A protein surface built from helices and loops poses a mixed chemical problem. Its hydrophobic side chains favor burial, but covering them also strips water from nearby polar groups, which then need new hydrogen-bond partners. Here an antibody Fv faces such a site on NsrR, an HTH-type transcriptional repressor from Wohlfahrtiimonas.

The target sequence: MQLTQQTDYAFKTMIYVASYPDRLVNISEIANYYTISRSHLTKVIAKLNKQGYLTSIRGNQGGLKLGQNPLNINLGQLVRDFEDFPLIECFSSTNQCQVTPQCRIKRIMQDALKSFLQVLDGYCLADIISNPALIGLVRGE

The starting antibody: VH: QVQLQESGPGLVKPSQTLSLTCSFSGFGFLISFHDFGWIRQPSGKGLEWLAYIDYRGSTSYNPSLKSRLTISKDTSKNQVSLKITSVTAADTAVYFCARQLGYLAAYWGQGTLVTVSS VL: DIQMTQSTSSLSASVGDRVTITCRASQRIDGHVAWYQQKPGKAVKLLIYYTTYKVSGVPSRFSGSGSGTDYTLTISSLQQEDFATYFCQQYYTEKWTFGQGTKLEIK

Backbone model:
Amino acid sequence: MQLTQQTDYAFKTMIYVASYPDRLVNISEIANYYTISRSHLTKVIAKLNKQGYLTSIRGNQGGLKLGQNPLNINLGQLVRDFEDFPLIECFSSTNQCQVTPQCRIKRIMQDALKSFLQVLDGYCLADIISNPALIGLVRGE
Amino acid sequence: QVQLQESGPGLVKPSQTLSLTCSFSGFGFLISFHDFGWIRQPSGKGLEWLAYIDYRGSTSYNPSLKSRLTISKDTSKNQVSLKITSVTAADTAVYFCARQLGYLAAYWGQGTLVTVSS
Amino acid sequence: DIQMTQSTSSLSASVGDRVTITCRASQRIDGHVAWYQQKPGKAVKLLIYYTTYKVSGVPSRFSGSGSGTDYTLTISSLQQEDFATYFCQQYYTEKWTFGQGTKLEIK
């Protein structure tokens, strides 16, 4: 199972912005730090803004800051906002498996997905950024 | 929001083992993936960290007490425990458990008083 | 080990006063400081972490600042419920330590 590039960029963006509580962050510094496309990052930031994870401040002195406290940014919810999880045929609208009505595979896979998300639900962004070694790497310190 | 509650014996005799538990509640909370610590406060004194257990089960102890301390997690009961062997009057304190975010003590219990007296 | 020093053990103030509580680390902690409020018979509350991040539900009159080794907690207009003991903590290393505490008392 692999999370999408959008989800990966969302985590990276949130970690970077959270490392600078004292100033606004511009999109170019995030793109440069992670060596990722500014255009892809712009799309991810727009979605993070829409979901309330970031706030954009307009103007020459503008930039990005967190829209929520890191303690309140749930990792499970962030992943749910960015992922659909089409694990097997039975999850799709085009399912043609003849045994689906009586098949436990769909339920077993639903339980596995629930367990995956339940682990993430126990963590917040503050769990990540309360590591001084991580903050030191992001800030070049 | 996670709620923490310490439970302890109240009174312990010198030379015995002090056993403390911390119970956690909250929808979807799994203690096996989190870090926890124990802190104590003797009457009229400051806070002293005692023990830390990370999400992998790795432990760390205050060096001045390390030979007497054991921290553990019981995921089936959703509990974290601390044991202190060979207690003396110097171990009389209010004992707190905390949920850690790394080394940050983010959420604390209300504390439980333990008195060591004959 | 990193020592955290709160030079003032007790501070008297009146409702409406601006109060500043200081904390000094024995070495650089790069902003990894937390501030806690303790009242008798109550759970210790985290107020602020990473120098300036205020926990949800903490009143706007509380703020944190500082850098390097010198950090402050400020209460801009003291309220009756703010009389408590305040601790700083470094969480820069795995041997996290607390300041001695500053008791804020009604004048």

All complexes here are modeled, and the binding outcomes are predictions drawn from them, not measurements. Numbering runs sequentially along each chain.

At the start, the heavy chain covers target V119, G122 and Y123, while light-chain tyrosines lie against target A18, S19, P21, N69 to L71, S130 and P132. Each variant is made from the best design so far, the working design.

The first variant combines heavy-chain L30Y, H34Q and L104Y, and predicted engagement falls sharply. Heavy-chain H34 had rested on target G122 and hydrogen-bonded to its backbone, while both leucines only grazed the target. Disturbing that bond may matter, but the variant has no reliable pose to show it.

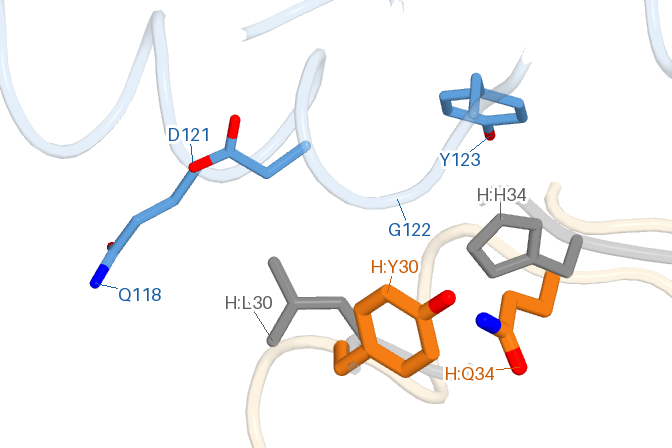
Heavy-chain L30Y and H34Q near target Q118, G122 and Y123, with old side chains gray, new ones orange and target residues blue. Only one of the repeated predictions is pictured each time, with dashes for its possible hydrogen bonds; only those that persist from model to model count as bonds in the text.

Relative to the working design, heavy-chain L30S with light-chain H32Y and K54L makes a poorer predicted binder. Light-chain H32 had touched target P132 and I135, and the K54 backbone had bonded to target N69. The new complex is too uncertain to single out a cause.

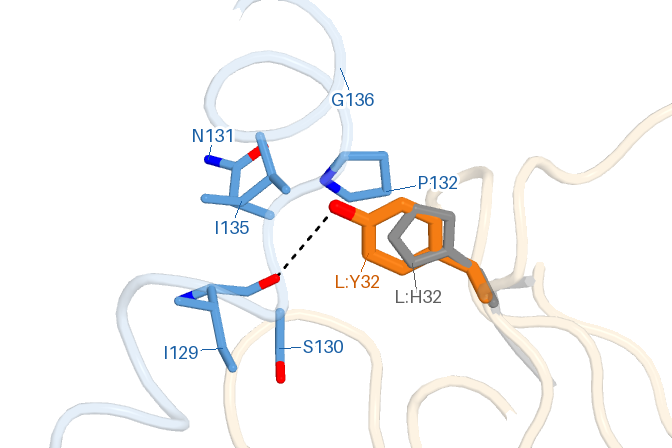
Light-chain H32Y beside target N131, P132 and I135.

If light-chain Y50E were made, binding would probably be badly compromised. The tyrosine lies against target S19 and P21. The variant cannot be placed confidently, but a charged carboxylate is plausibly a poor substitute for a ring resting on proline.

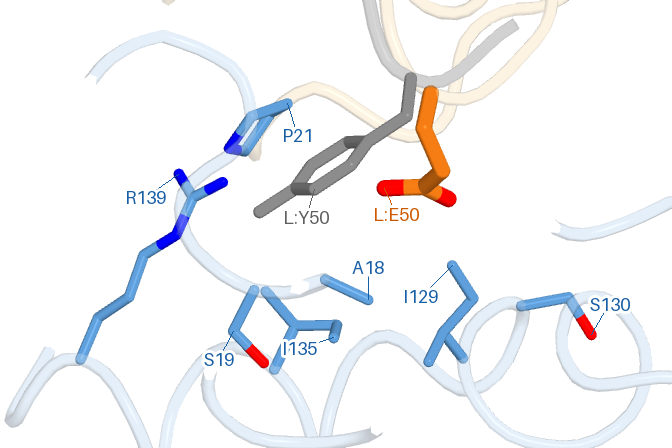
Light-chain Y50E near target A18, S19 and P21.

Heavy-chain R99H with light-chain Y50R and S56F yields a far looser predicted binder. It removes the same tyrosine, along with an arginine that bonded to the backbone of target G122. Either loss could matter, and no dependable pose emerges.

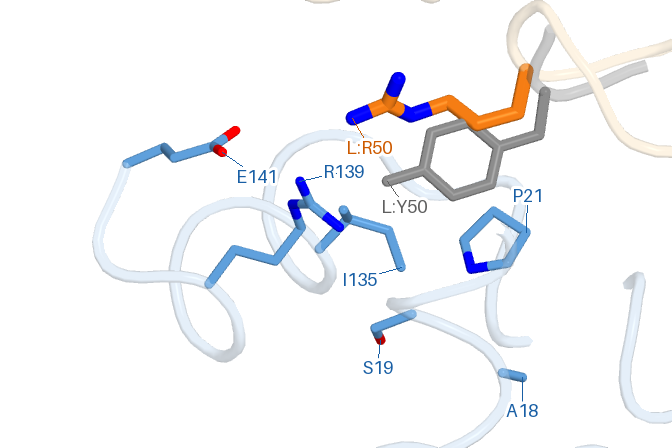
Light-chain Y50R, overlaid on the earlier pose, near target S19, P21 and R139.

With light-chain Y91E, predicted engagement improves, giving a new working design. The tyrosine had leaned on target S130, whereas glutamate only brushes S130 and P132. Meanwhile heavy-chain Y103 gains contact with target P132, and heavy-chain L101 leaves target L71. The benefit may come from this rearrangement, since the glutamate's own contacts do not explain it.

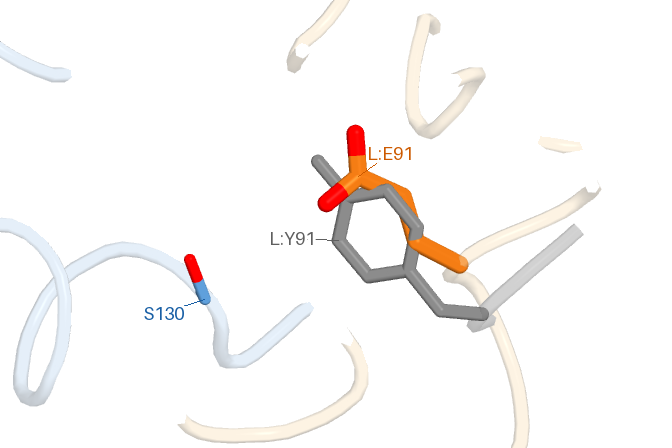
Light-chain Y91E beside target S130.

Compared with that design, heavy-chain Y103H makes a poorer predicted binder. Both rings touch target P132, and heavy-chain L101 even regains target L71, so the contacts leave the drop unexplained. Tyrosine's larger face may simply cover proline better.

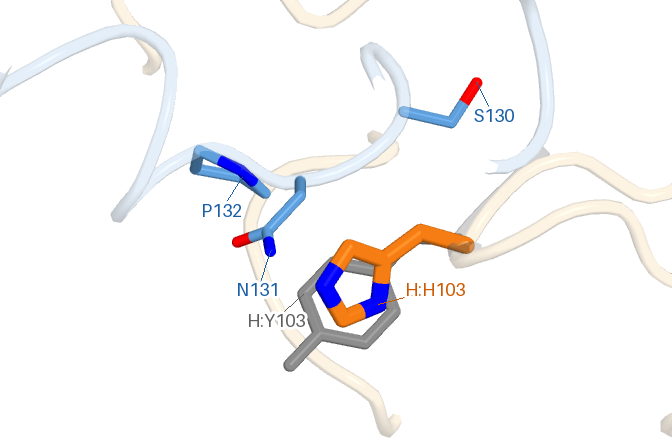
Heavy-chain Y103H near target S130, N131 and P132.

Making heavy-chain G28P and light-chain H32F would probably improve binding, and both are carried forward. Heavy-chain position 28 has no lasting target contact either way. The phenylalanine keeps histidine's contacts with target P132 and I135 and adds S130 and N131. A nonpolar ring may suit this patch, though the proline could also help by stiffening its loop. The earlier tyrosine here came with other mutations, so its hydroxyl cannot be blamed.

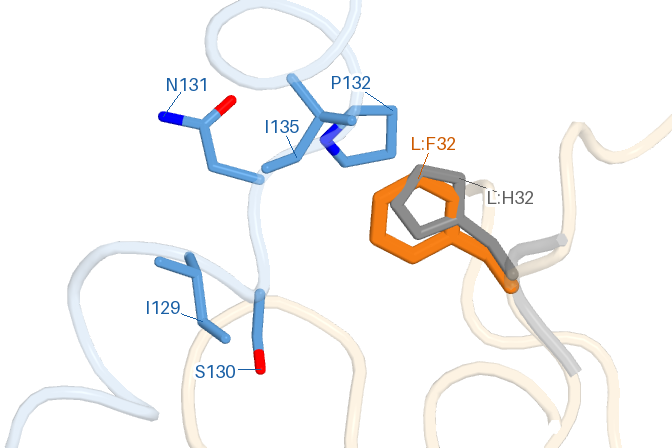
Light-chain H32F among target S130, N131, P132 and I135.

Heavy-chain L104R with light-chain Y49D and Y53R is predicted to yield a much looser binder. Light-chain Y49 had covered target N69, P70 and L71, hydrogen-bonding to N69 and the L71 backbone. Light-chain Y53 had bonded to the backbone of target A18 while touching P21, L66 and P70. Charged replacements probably cannot reproduce that fit, although their placement is unresolved.

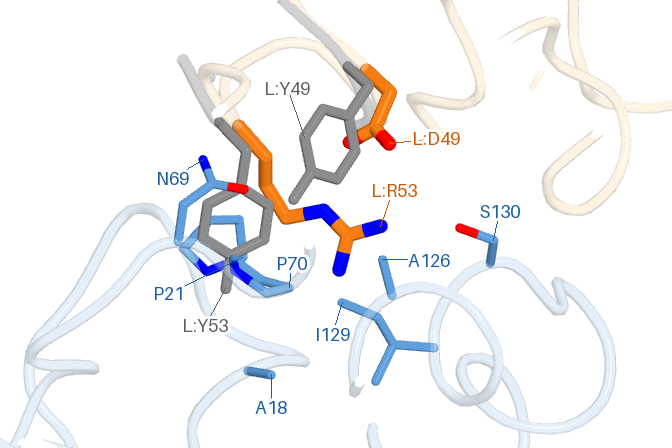
Light-chain Y53R and Y49D, overlaid on the earlier pose, near target A18, P21, N69 and P70.

The effect of heavy-chain I31V and L101P with light-chain T52L is better predicted engagement, and all three join the working design. The valine makes no steady contact, while the proline retains target A126 and D127 and may restrain its loop. Light-chain L52 trades threonine's hydrogen bond to target D22 for packing against P21 and D22. These contributions cannot be separated.

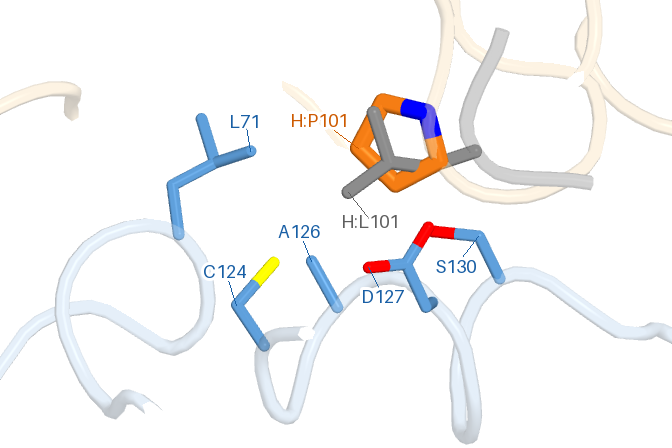
Heavy-chain L101P near target L71, A126 and D127.

Relative to the working design, heavy-chain S32E makes an equivalent predicted binder and is not kept. Neither side chain holds on to the target. Nearby, heavy-chain F27 picks up target G122 as heavy-chain F33 loses its packing against target Y123, perhaps an even exchange.

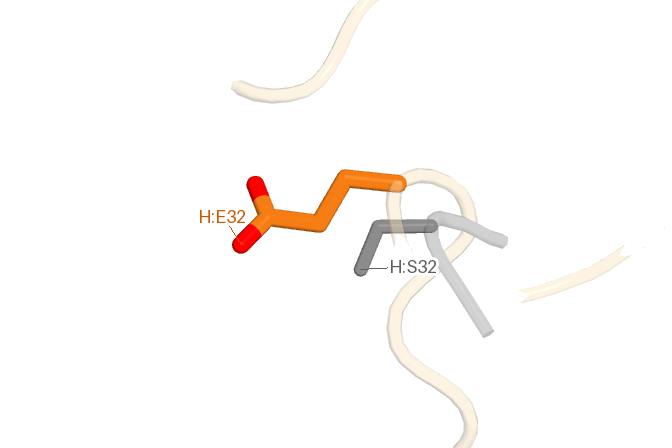
Heavy-chain S32E, with no target residue close enough to draw.

If heavy-chain A106I and light-chain Y50L and V55Q were made, binding would probably suffer greatly. The small alanine had sat against target L71, which the valine skimmed. Light-chain Y50 by now also bonds to the backbone of target S19, something a leucine side chain cannot do. There is no trustworthy pose, but the result echoes the other replacements of this tyrosine.

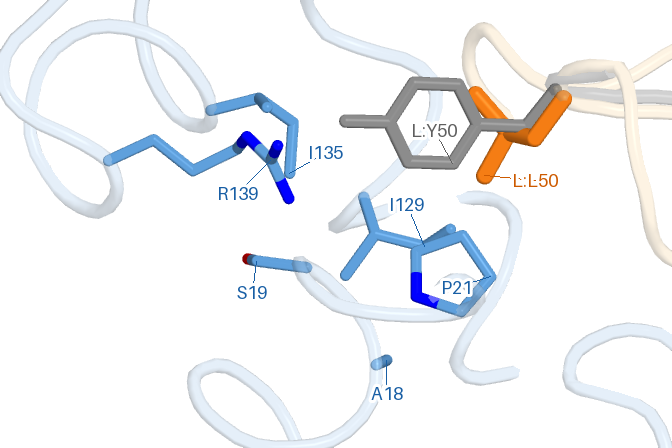
Light-chain Y50L, overlaid on the earlier pose, near target S19 and P21.

Heavy-chain F33Y with light-chain V33L yields a binder predicted to match the working design, which stays unchanged. The tyrosine preserves the packing against target V119 and Y123 and the backbone hydrogen bond to Y123, so its hydroxyl seems to add little. Light-chain position 33 makes no steady contact in either form.

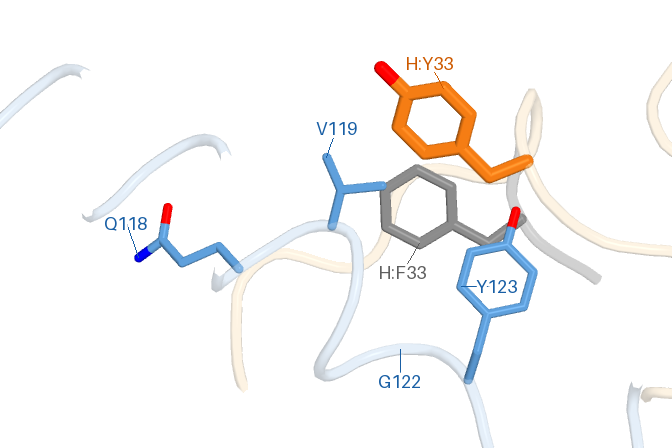
Heavy-chain F33Y beside target V119, G122 and Y123.

With light-chain D30Y, predicted engagement is comparable, and the aspartate stays. The mutation replaces a negative charge near target E141 with a ring that rests against it. Elsewhere heavy-chain F29 gains target V119, and light-chain F32 loses target S130. Removing a like-charge pair sounds attractive, but water may already screen this one.

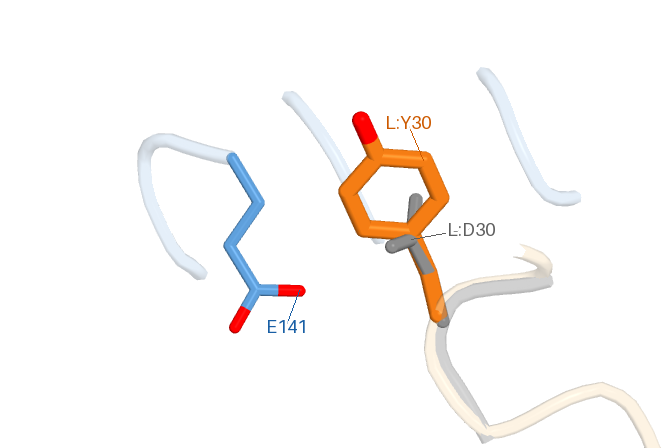
Light-chain D30Y beside target E141.

Against the working design, light-chain G31M, E91Y and E94P make a better predicted binder, and all are adopted. Methionine reaches target D22, where glycine had no steady contact, and the proline stays off the interface. The restored tyrosine meets target S130 again as light-chain F32 leaves it, and heavy-chain Y103 forms a backbone-to-backbone hydrogen bond with that serine. Since removing this tyrosine helped earlier, its value may depend on context, or the other mutations may supply the gain.

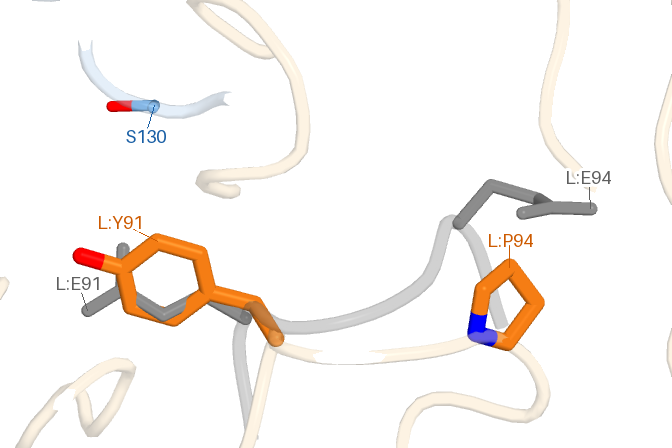
Light-chain E91Y and E94P with target S130.

Introducing heavy-chain F33W and light-chain Y49T would probably weaken binding severely, so neither is kept. Tryptophan still covers target V119 and Y123 but loses the backbone hydrogen bond. Threonine keeps the bond to target N69 but gives up the packing along N69 to L71 and the bond to the L71 backbone. Despite some new contacts elsewhere, the bonds from heavy-chain Y103 to target S130 and light-chain Y50 to target S19 also vanish, suggesting a shift across the interface.

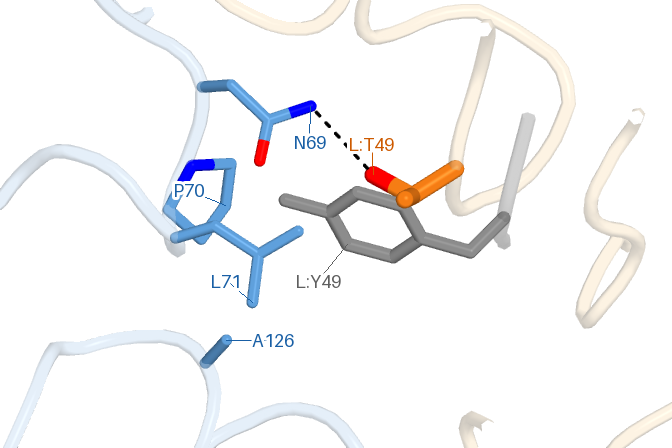
Light-chain Y49T near target N69, P70 and L71.

The best design overall carries heavy-chain G28P, I31V and L101P with light-chain G31M, H32F, T52L and E94P, and is predicted to bind far better than the start.

Its sequence: VH: QVQLQESGPGLVKPSQTLSLTCSFSGFPFLVSFHDFGWIRQPSGKGLEWLAYIDYRGSTSYNPSLKSRLTISKDTSKNQVSLKITSVTAADTAVYFCARQPGYLAAYWGQGTLVTVSS VL: DIQMTQSTSSLSASVGDRVTITCRASQRIDMFVAWYQQKPGKAVKLLIYYTLYKVSGVPSRFSGSGSGTDYTLTISSLQQEDFATYFCQQYYTPKWTFGQGTKLEIK

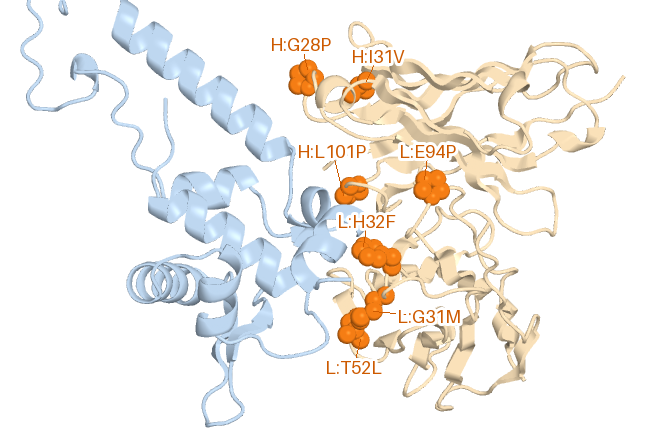
The final complex, with the target pale blue, the antibody pale orange and side chains that differ from the start as orange spheres.

For this target, the predictions favor tyrosines at light-chain 49, 50 and 53, which cover the surface around target P21 and P70 while bonding to exposed backbone. Only Y50 among them is tested alone. Around target P132, they favor aromatic rings, with tyrosine over histidine at heavy-chain 103 and, less certainly, phenylalanine at light-chain 32. Phenylalanine or tyrosine serves at heavy-chain 33 against target V119 and Y123, while heavy-chain H34 and R99 supply hydrogen bonds to the target G122 backbone, R99 also pairing with target D127.

Nonpolar side chains at light-chain 31 and 52 and prolines in the loops accompany predicted gains, though only in combinations. The predictions argue most consistently against trading the tyrosines at light-chain 49, 50 and 53 for charged or smaller side chains.